# Minibinder mutations against a DUF982 domain-containing protein

The target was a DUF982 domain-containing protein from the Rhizobium/Agrobacterium group.

Target sequence: MIIQKSDRCADVVWAEPVMIQLRQGEPEKISGPLQALNCLAQRWPEAEGEQYWKAKKLCMAALGERIPCAGVRDAFVAAAAEAHMLVTRN

Starting binder: SDIEDYLFGLELARRFRPRSPTMAEIVRILAEDFMRTVVRLRRAGRSLRLSEREYRHIRRDIEEQREFFRRRWRRLNA

In silico complex, binder last:
């Protein structure tokens, strides 16, 4: 996976968006760390697991520029899979 | 307590003046997340019914938020 260069993690747009299905509504494209944090912090079901907390921590650390932005997408995918919200192509 | 630490971090965020629309969005997201946490705690009564693992995650989340704002807050506290 090739991550586009950016001066700020908040401006990162993933080459391959993550598709998620929330409890209600249409599937959504999550295209970067800021959108991922929004989803994790504001729209996640209350049955949070270990991958959820890990993804939230990584998003906040990366957006706060304490760590590189690499790995945020994979962590978000793991959280979505844990919550059974990950939409895969078929 | 970890709840009091979370409220302190949120107060710093409210006094922080965002310099960009992106920072304003991050602050809004975190403030709304705090409000949902309060609602959850009130539904569980006045004492938390959290597993040890959940407790550690909430404490770590508070520390991450405080560090995030500390890096942006230094101009006001220097």
């Amino acid at each position: 996976m090739i991550i586009q260069k950016s001066d700020r993690c908040a401006d990162v747009v993933w080459a391959e968006p993550v598709m998620i299905q929330l409890r209600q509504g249409e599937p959504e494209k999550i295209s970067g760390p800021l959108q991922a944090l929004n989803c994790l912090a504001q729209r996640w079901p209350e049955a949070e697991g270990e991958q959820y907390w890990k993804a939230k921590k990584l998003c906040m650390a990366a957006l706060g520029e304490r760590i590189p932005c690499a790995g945020v997408r994979d962590a978000f995918v793991a959280a979505a899979a844990e919550a059974h919200m990950l939409v895969t192509r078929n | 307590s970890d709840i009091e630490d979370y409220l302190f971090g949120l107060e710093l965020a409210r006094r922080f003046r965002p310099r960009s629309p992106t920072m304003a969005e991050i602050v809004r997201i975190l403030a709304e997340d705090f409000m949902r946490t309060v609602v959850r705690l009130r539904r569980a009564g006045r004492s938390l019914r959290l597993s040890e693992r959940e407790y550690r995650h909430i404490r770590r989340d508070i520390e991450e938020q405080r560090e995030f704002f500390r890096r942006r807050w230094r101009r006001l506290n220097a």

Every structure and binding outcome here was predicted, and none was measured.

## 1. Thr22 to Arg, Arg36 to Lys, His57 to Gly

In binder helix 2, Thr22 grazed target Ala10, Asp11 and Leu34, while Arg36 hydrogen-bonded to the backbone of target Ala41 and Gln42. Binder His57, in helix 3, hydrogen-bonded to target Glu50 and lay against Trp53.

The mutant was predicted to bind more weakly than the reference (the best design so far, here the starting binder). It had no reliable pose, and the mutations' effects could not be separated.

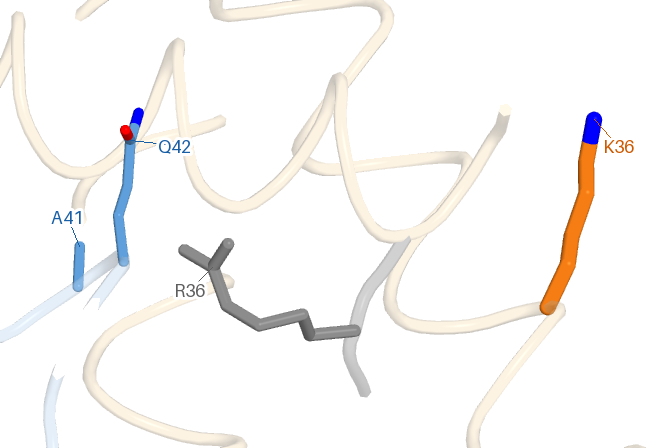
Arg36 to Lys overlaid on the reference pose, with the old side chain gray, the new one orange, and target Ala41 and Gln42 blue. Here and below, any dashes link polar atoms that lie close in one sampled model; a bond that most other predictions lack is treated as absent in the text.

## 2. Arg53 to Trp, Glu64 to Ala, Gln65 to Lys

Along binder helix 3, Arg53 formed a salt bridge with target Glu50, Glu64 formed one with target Arg66, and Gln65 rested on target Met60.

The modelled interaction got weaker. Placement became uncertain, perhaps through the combined loss of charge pairing and packing.

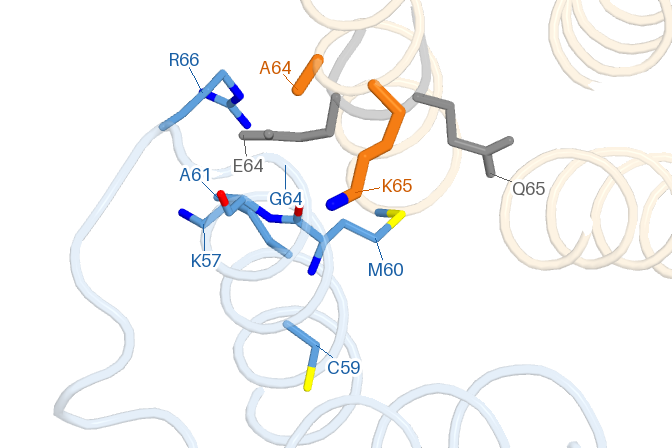
Glu64 to Ala and Gln65 to Lys overlaid on the reference pose, near target Lys57, Met60 and Arg66.

## 3. Arg36 to Lys, Glu64 to Ala, Arg71 to Asp

Besides removing the backbone-binding Arg36 and salt-bridging Glu64, this mutant replaced binder Arg71 in helix 3, which hydrogen-bonded to the target's Gly64 backbone and touched its Arg66.

It came out behind in the prediction, without a dependable pose. Lysine offers fewer hydrogen-bond donors than arginine, but its role was not isolated.

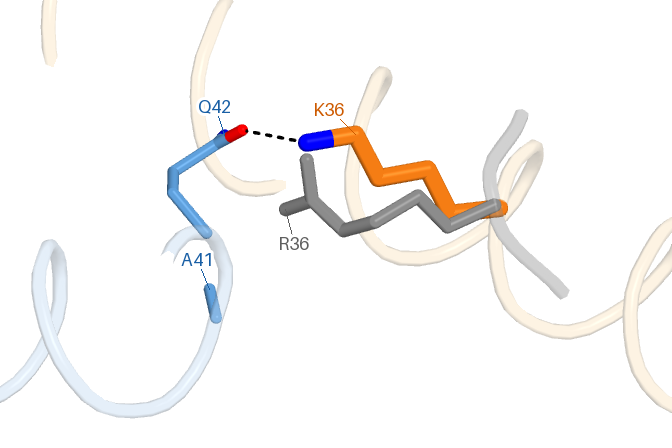
Arg36 to Lys beside target Ala41 and Gln42.

## 4. Asp61 to Ser

Binder Asp61, midway along helix 3, formed a salt bridge with target Lys56.

The predicted effect was negative, and the pose became unclear. Serine is short and uncharged, suggesting that the starting binder relied on this charge pair.

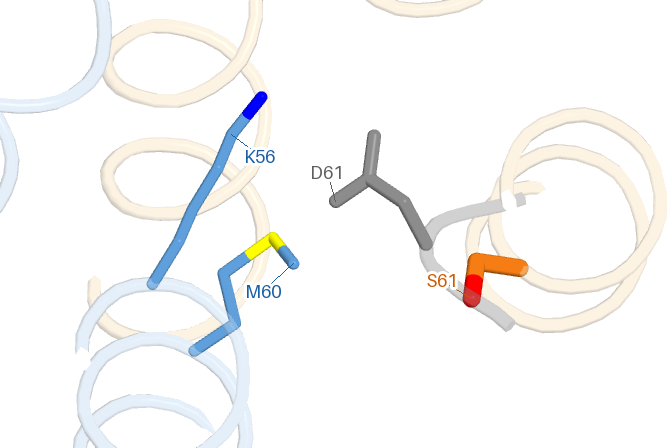
Asp61 to Ser overlaid on the reference pose, near target Lys56 and Met60.

## 5. Arg60 to Glu

Binder Arg60, in helix 3, lay against target Lys57, putting like charges together.

The modelled interaction got stronger, and this mutant became the reference. Glu60 only brushed Lys57, so relief of repulsion was a likelier explanation than a new bond.

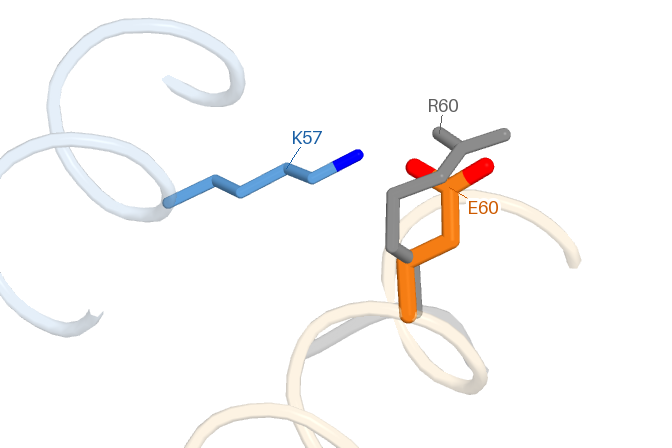
Arg60 to Glu beside target Lys57.

## 6. Ser20 to Ala, Glu32 to Phe

Ser20, in a binder loop, had no persistent target contact. Glu32, in helix 2, hydrogen-bonded to target Gln42.

The pair was expected to hurt badly, and no trustworthy pose emerged. A bulky aromatic ring may have suited this polar spot poorly, though the loop mutation could also have contributed.

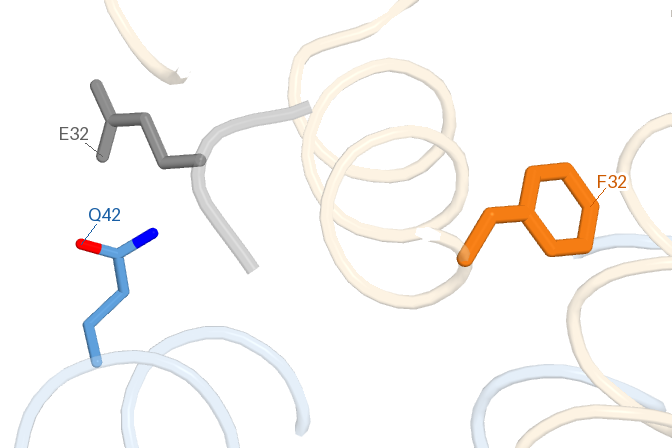
Glu32 to Phe overlaid on the reference pose, beside target Gln42.

## 7. Glu32 to Arg, Met35 to Glu, Asp61 to Ser

Binder Glu32 hydrogen-bonded to target Gln42, while nearby Met35 made no lasting contact. Binder Asp61 touched target Trp53 and paired with Lys56.

Predicted binding was essentially unchanged, so the reference stayed. Arg32 lay against Gln42, Glu35 remained unengaged, and Ser61 barely reached the target. Binder Asp33 now packed against target Lys56, and binder Glu60 formed a salt bridge with Lys57. These gains may explain why Ser61 was tolerated here, unlike in mutant 4.

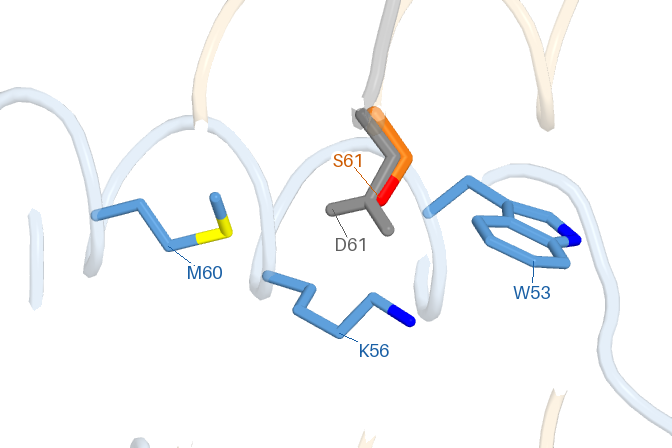
Asp61 to Ser near target Trp53, Lys56 and Met60.

## 8. Val27 to Ala, Glu64 to Ala

Binder Val27, in helix 2, had no regular target partner. Binder Glu64 touched target Met60, hydrogen-bonded to the Ala61 backbone and paired with Arg66.

The mutant came out level in the prediction and was not kept. Ala27 stayed out of contact and Ala64 only grazed Met60. Binder Ile26 reached target Leu63 and binder Glu60 paired with target Lys57, possibly offsetting the losses.

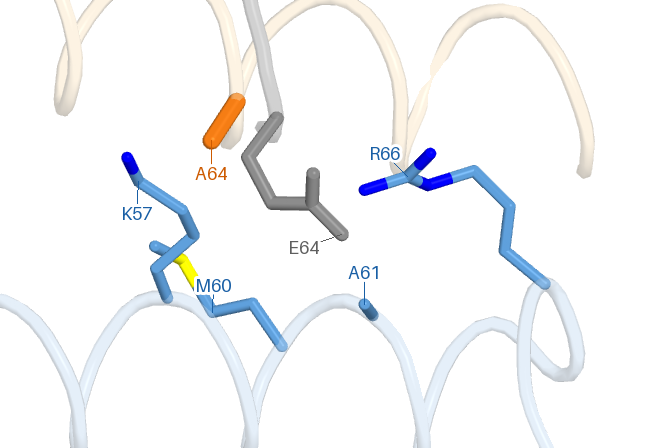
Glu64 to Ala near target Lys57, Met60, Ala61 and Arg66.

## 9. Arg40 to His, Asp61 to Glu

Binder Arg40, in helix 2, formed a salt bridge with Glu48 in a target loop. Binder Asp61 sat against target Trp53 and Lys56.

Predicted binding was much weaker, with no well-defined pose. Histidine is shorter than arginine and mostly neutral, so it probably could not sustain the bridge. The longer acid at position 61 may also have fitted poorly.

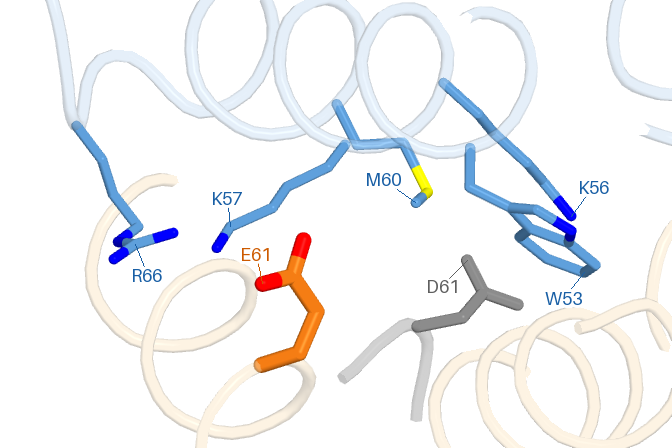
Asp61 to Glu overlaid on the reference pose, near target Trp53, Lys56 and Lys57.

## 10. Ile26 to Ala, Arg28 to Leu

In binder helix 2, Ile26 rested on target Leu34, and Arg28 skimmed target Asn38 and Gln42.

The predicted effect was neutral, leaving the reference in place. Ala26 lightly touched target Leu34, Leu37 and Leu63, and Leu28 had no steady partner. The pose shifted: binder Asp2 and Ile3 met target Trp53, and Asp2 paired with Lys57. This may have compensated for lost polar bonds to target Gln42 and Glu50.

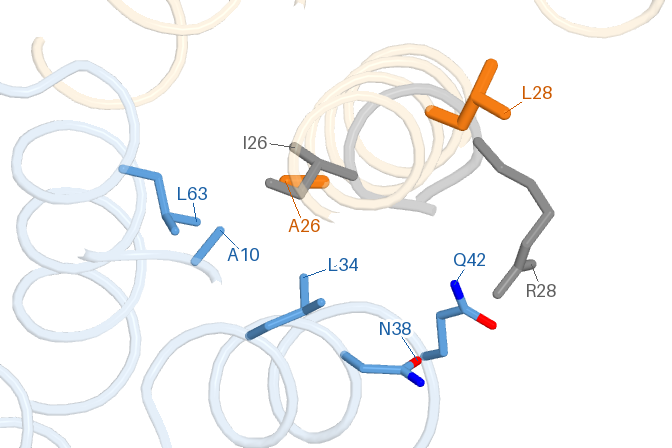
Ile26 to Ala and Arg28 to Leu near target Leu34, Asn38, Gln42 and Leu63.

## 11. Gln65 to Ala

Binder Gln65 packed against target Met60.

This mutant was predicted to bind more weakly. It lacked a reliable pose, plausibly because alanine was too short to cover the methionine.

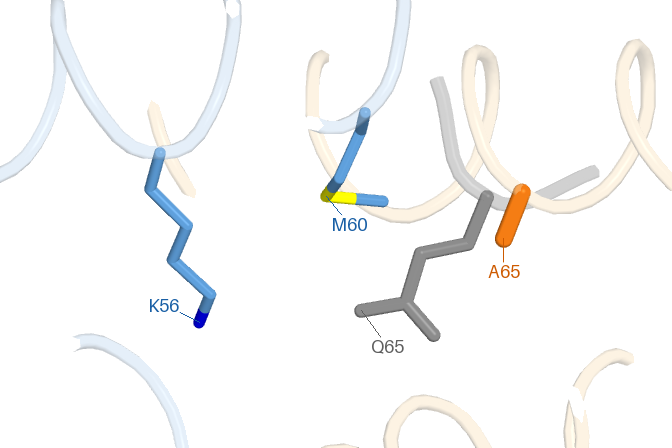
Gln65 to Ala near target Lys56 and Met60.

## 12. Arg40 to Glu

Binder Arg40 supplied the positive partner for target Glu48.

The modelled interaction got far weaker, and placement was uncertain. Charge reversal presumably turned attraction into repulsion, which also strengthened the suspicion about His40 in mutant 9.

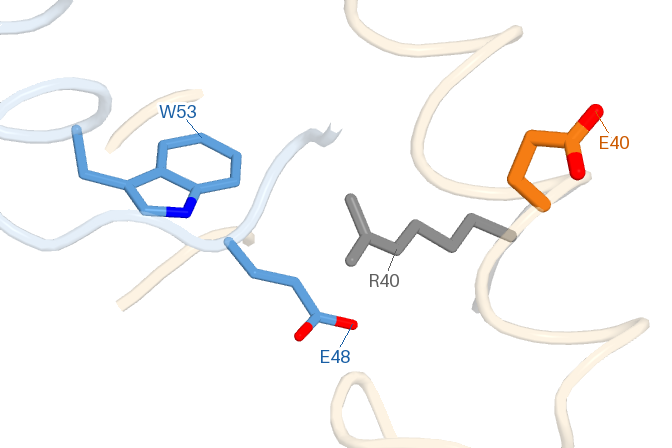
Arg40 to Glu near target Glu48 and Trp53.

## 13. Ile26 to Ala, Glu32 to Arg, Arg71 to Asp

Binder Ile26 lay on target Leu34, and binder Glu32 hydrogen-bonded to target Gln42. In this reference, binder Arg71 bonded to the target's Glu65 backbone and touched its Arg66.

The mutant came out far ahead in the prediction and became the reference. Ala26 and Arg32 made only light contacts, while Asp71 lay against Arg66. Binder Ser20 and Thr22 gained hydrogen bonds to target Arg8 and Asp11, respectively, and binder Glu64 lost its backbone bond.

Asp71 may have relieved repulsion, and the smaller Ala26 may have let helix 2 settle. Each mutation had appeared earlier without a predicted gain, however, so none could be credited alone.

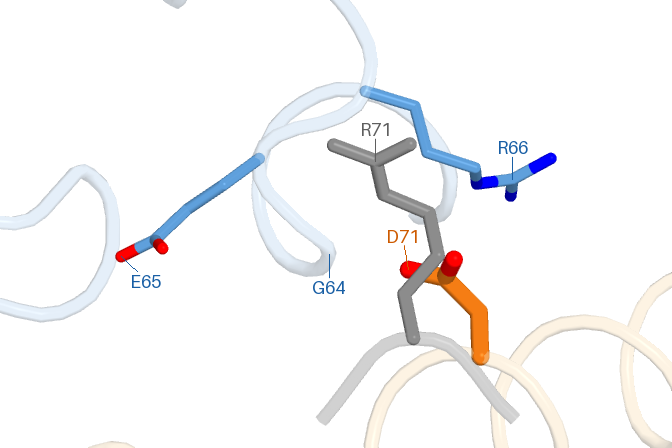
Arg71 to Asp near target Gly64, Glu65 and Arg66.

## 14. Leu30 to Ile, Thr37 to Gln

In binder helix 2, Leu30 packed against target Leu37 and Met60, while Thr37 had no consistent contact.

The pair was expected to help, and the mutant became the reference. Ile30 kept the same hydrophobic partners, and the longer Gln37 just reached target Trp53 and Lys56. The contacts did not clearly explain the gain: binder Ser20 and Glu60 lost their polar bonds, and binder Arg72 approached the like-charged target Arg8.

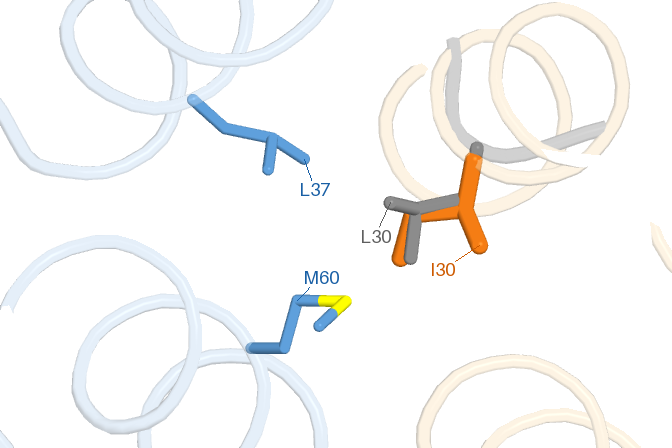
Leu30 to Ile beside target Leu37 and Met60.

## 15. Phe68 to Leu, Arg75 to Lys

Late in binder helix 3, Phe68 covered target Met60, Leu63 and Gly64, and Arg75 hydrogen-bonded to the target's Glu65 backbone.

The predicted effect was strongly negative. Leu68 no longer reached Leu63, Lys75 had no stable contact, and binder Asp71 left target Arg66. Together, the smaller side chains probably loosened this end of the helix.

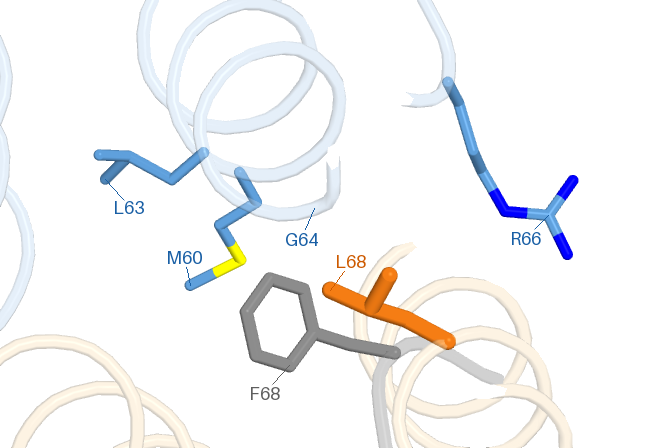
Phe68 to Leu near target Met60, Leu63, Gly64 and Arg66.

## 16. Ser20 to Arg, Arg53 to Glu, His57 to Phe

Binder Ser20 grazed target Arg8. Binder Arg53 and His57 both bonded to target Glu50, with His57 also touching Trp53.

The mutant fell far behind in the prediction, with no credible pose. Arg20 and Glu53 would each face a like charge, and Phe57 could not hydrogen-bond. Any of these may have contributed.

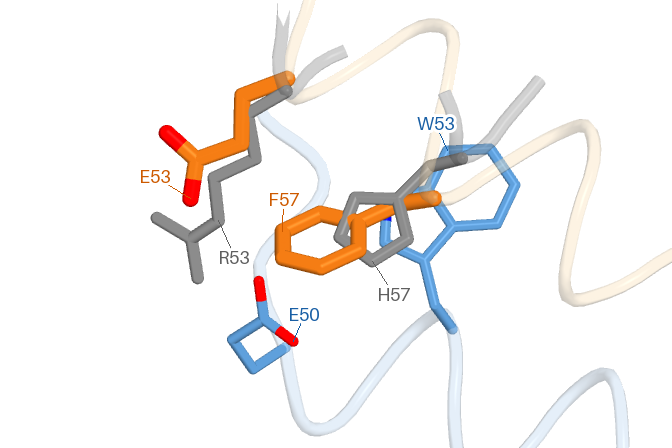
His57 to Phe and Arg53 to Glu overlaid on the reference pose, near target Glu50 and Trp53.

## 17. Arg53 to Thr, Asp61 to Ser

Binder Arg53 and Asp61 formed salt bridges with target Glu50 and Lys56, respectively.

The modelled interaction stayed about the same, and the reference was retained. Thr53 barely reached Glu50, while Ser61 hydrogen-bonded to Lys56 and still touched target Trp53. Binder Phe68 left target Leu63, but binder Glu64 gained a salt bridge with target Lys57. The new polar bonds may have made up for the old.

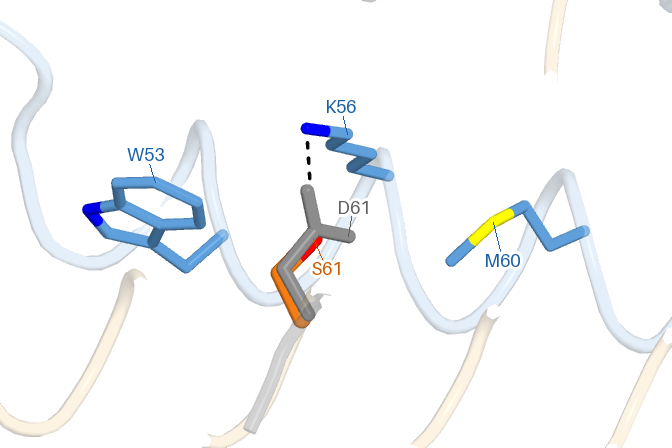
Asp61 to Ser near target Trp53, Lys56 and Met60.

## Final design

Mutant 14 was the best overall, with a confidently modelled interface and much tighter predicted binding than the starting binder. It carried Ile26 to Ala, Leu30 to Ile, Glu32 to Arg, Thr37 to Gln, Arg60 to Glu and Arg71 to Asp.

Final sequence: SDIEDYLFGLELARRFRPRSPTMAEAVRIIARDFMRQVVRLRRAGRSLRLSEREYRHIREDIEEQREFFRDRWRRLNA

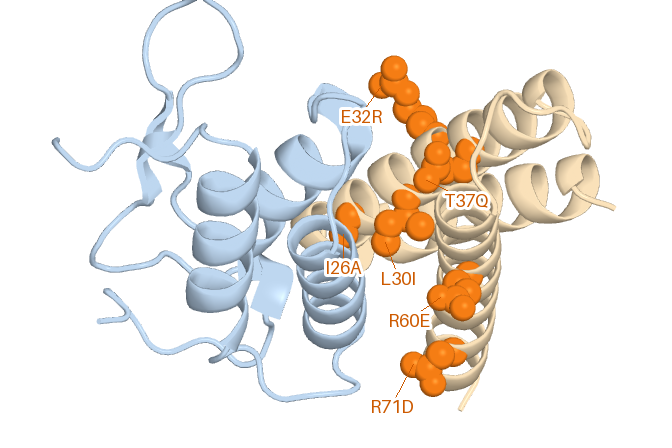
The final complex, with the target pale blue, the binder pale orange and the mutated side chains as orange spheres.

## What the predictions favored

Single mutations gave the clearest evidence. The predictions favored arginine at binder position 40 opposite target Glu48, glutamate over arginine at 60 beside target Lys57, and glutamine over alanine at 65 against target Met60.

Hydrophobic binder residues Ile29, Ile30, Ile58 and Phe68 covered target Leu37, Trp53, Met60 and Leu63. Around them, binder Thr22 bonded to target Asp11, Asp33 and Asp61 to Lys56, and His57 to Glu50, while Arg36 and Arg75 held the target backbone. Ala26, Arg32 and Asp71 were favored as a set, as were Ile30 and Gln37. Binder positions 53, 61 and 64 tolerated smaller residues in some backgrounds, where other contacts appeared.

The predictions argued against placing like charges opposite target Glu48 or Lys57, and against shrinking binder Phe68 and Arg75 together. Lys36, Phe32 and replacements of His57 also warranted caution, though they appeared only alongside other mutations.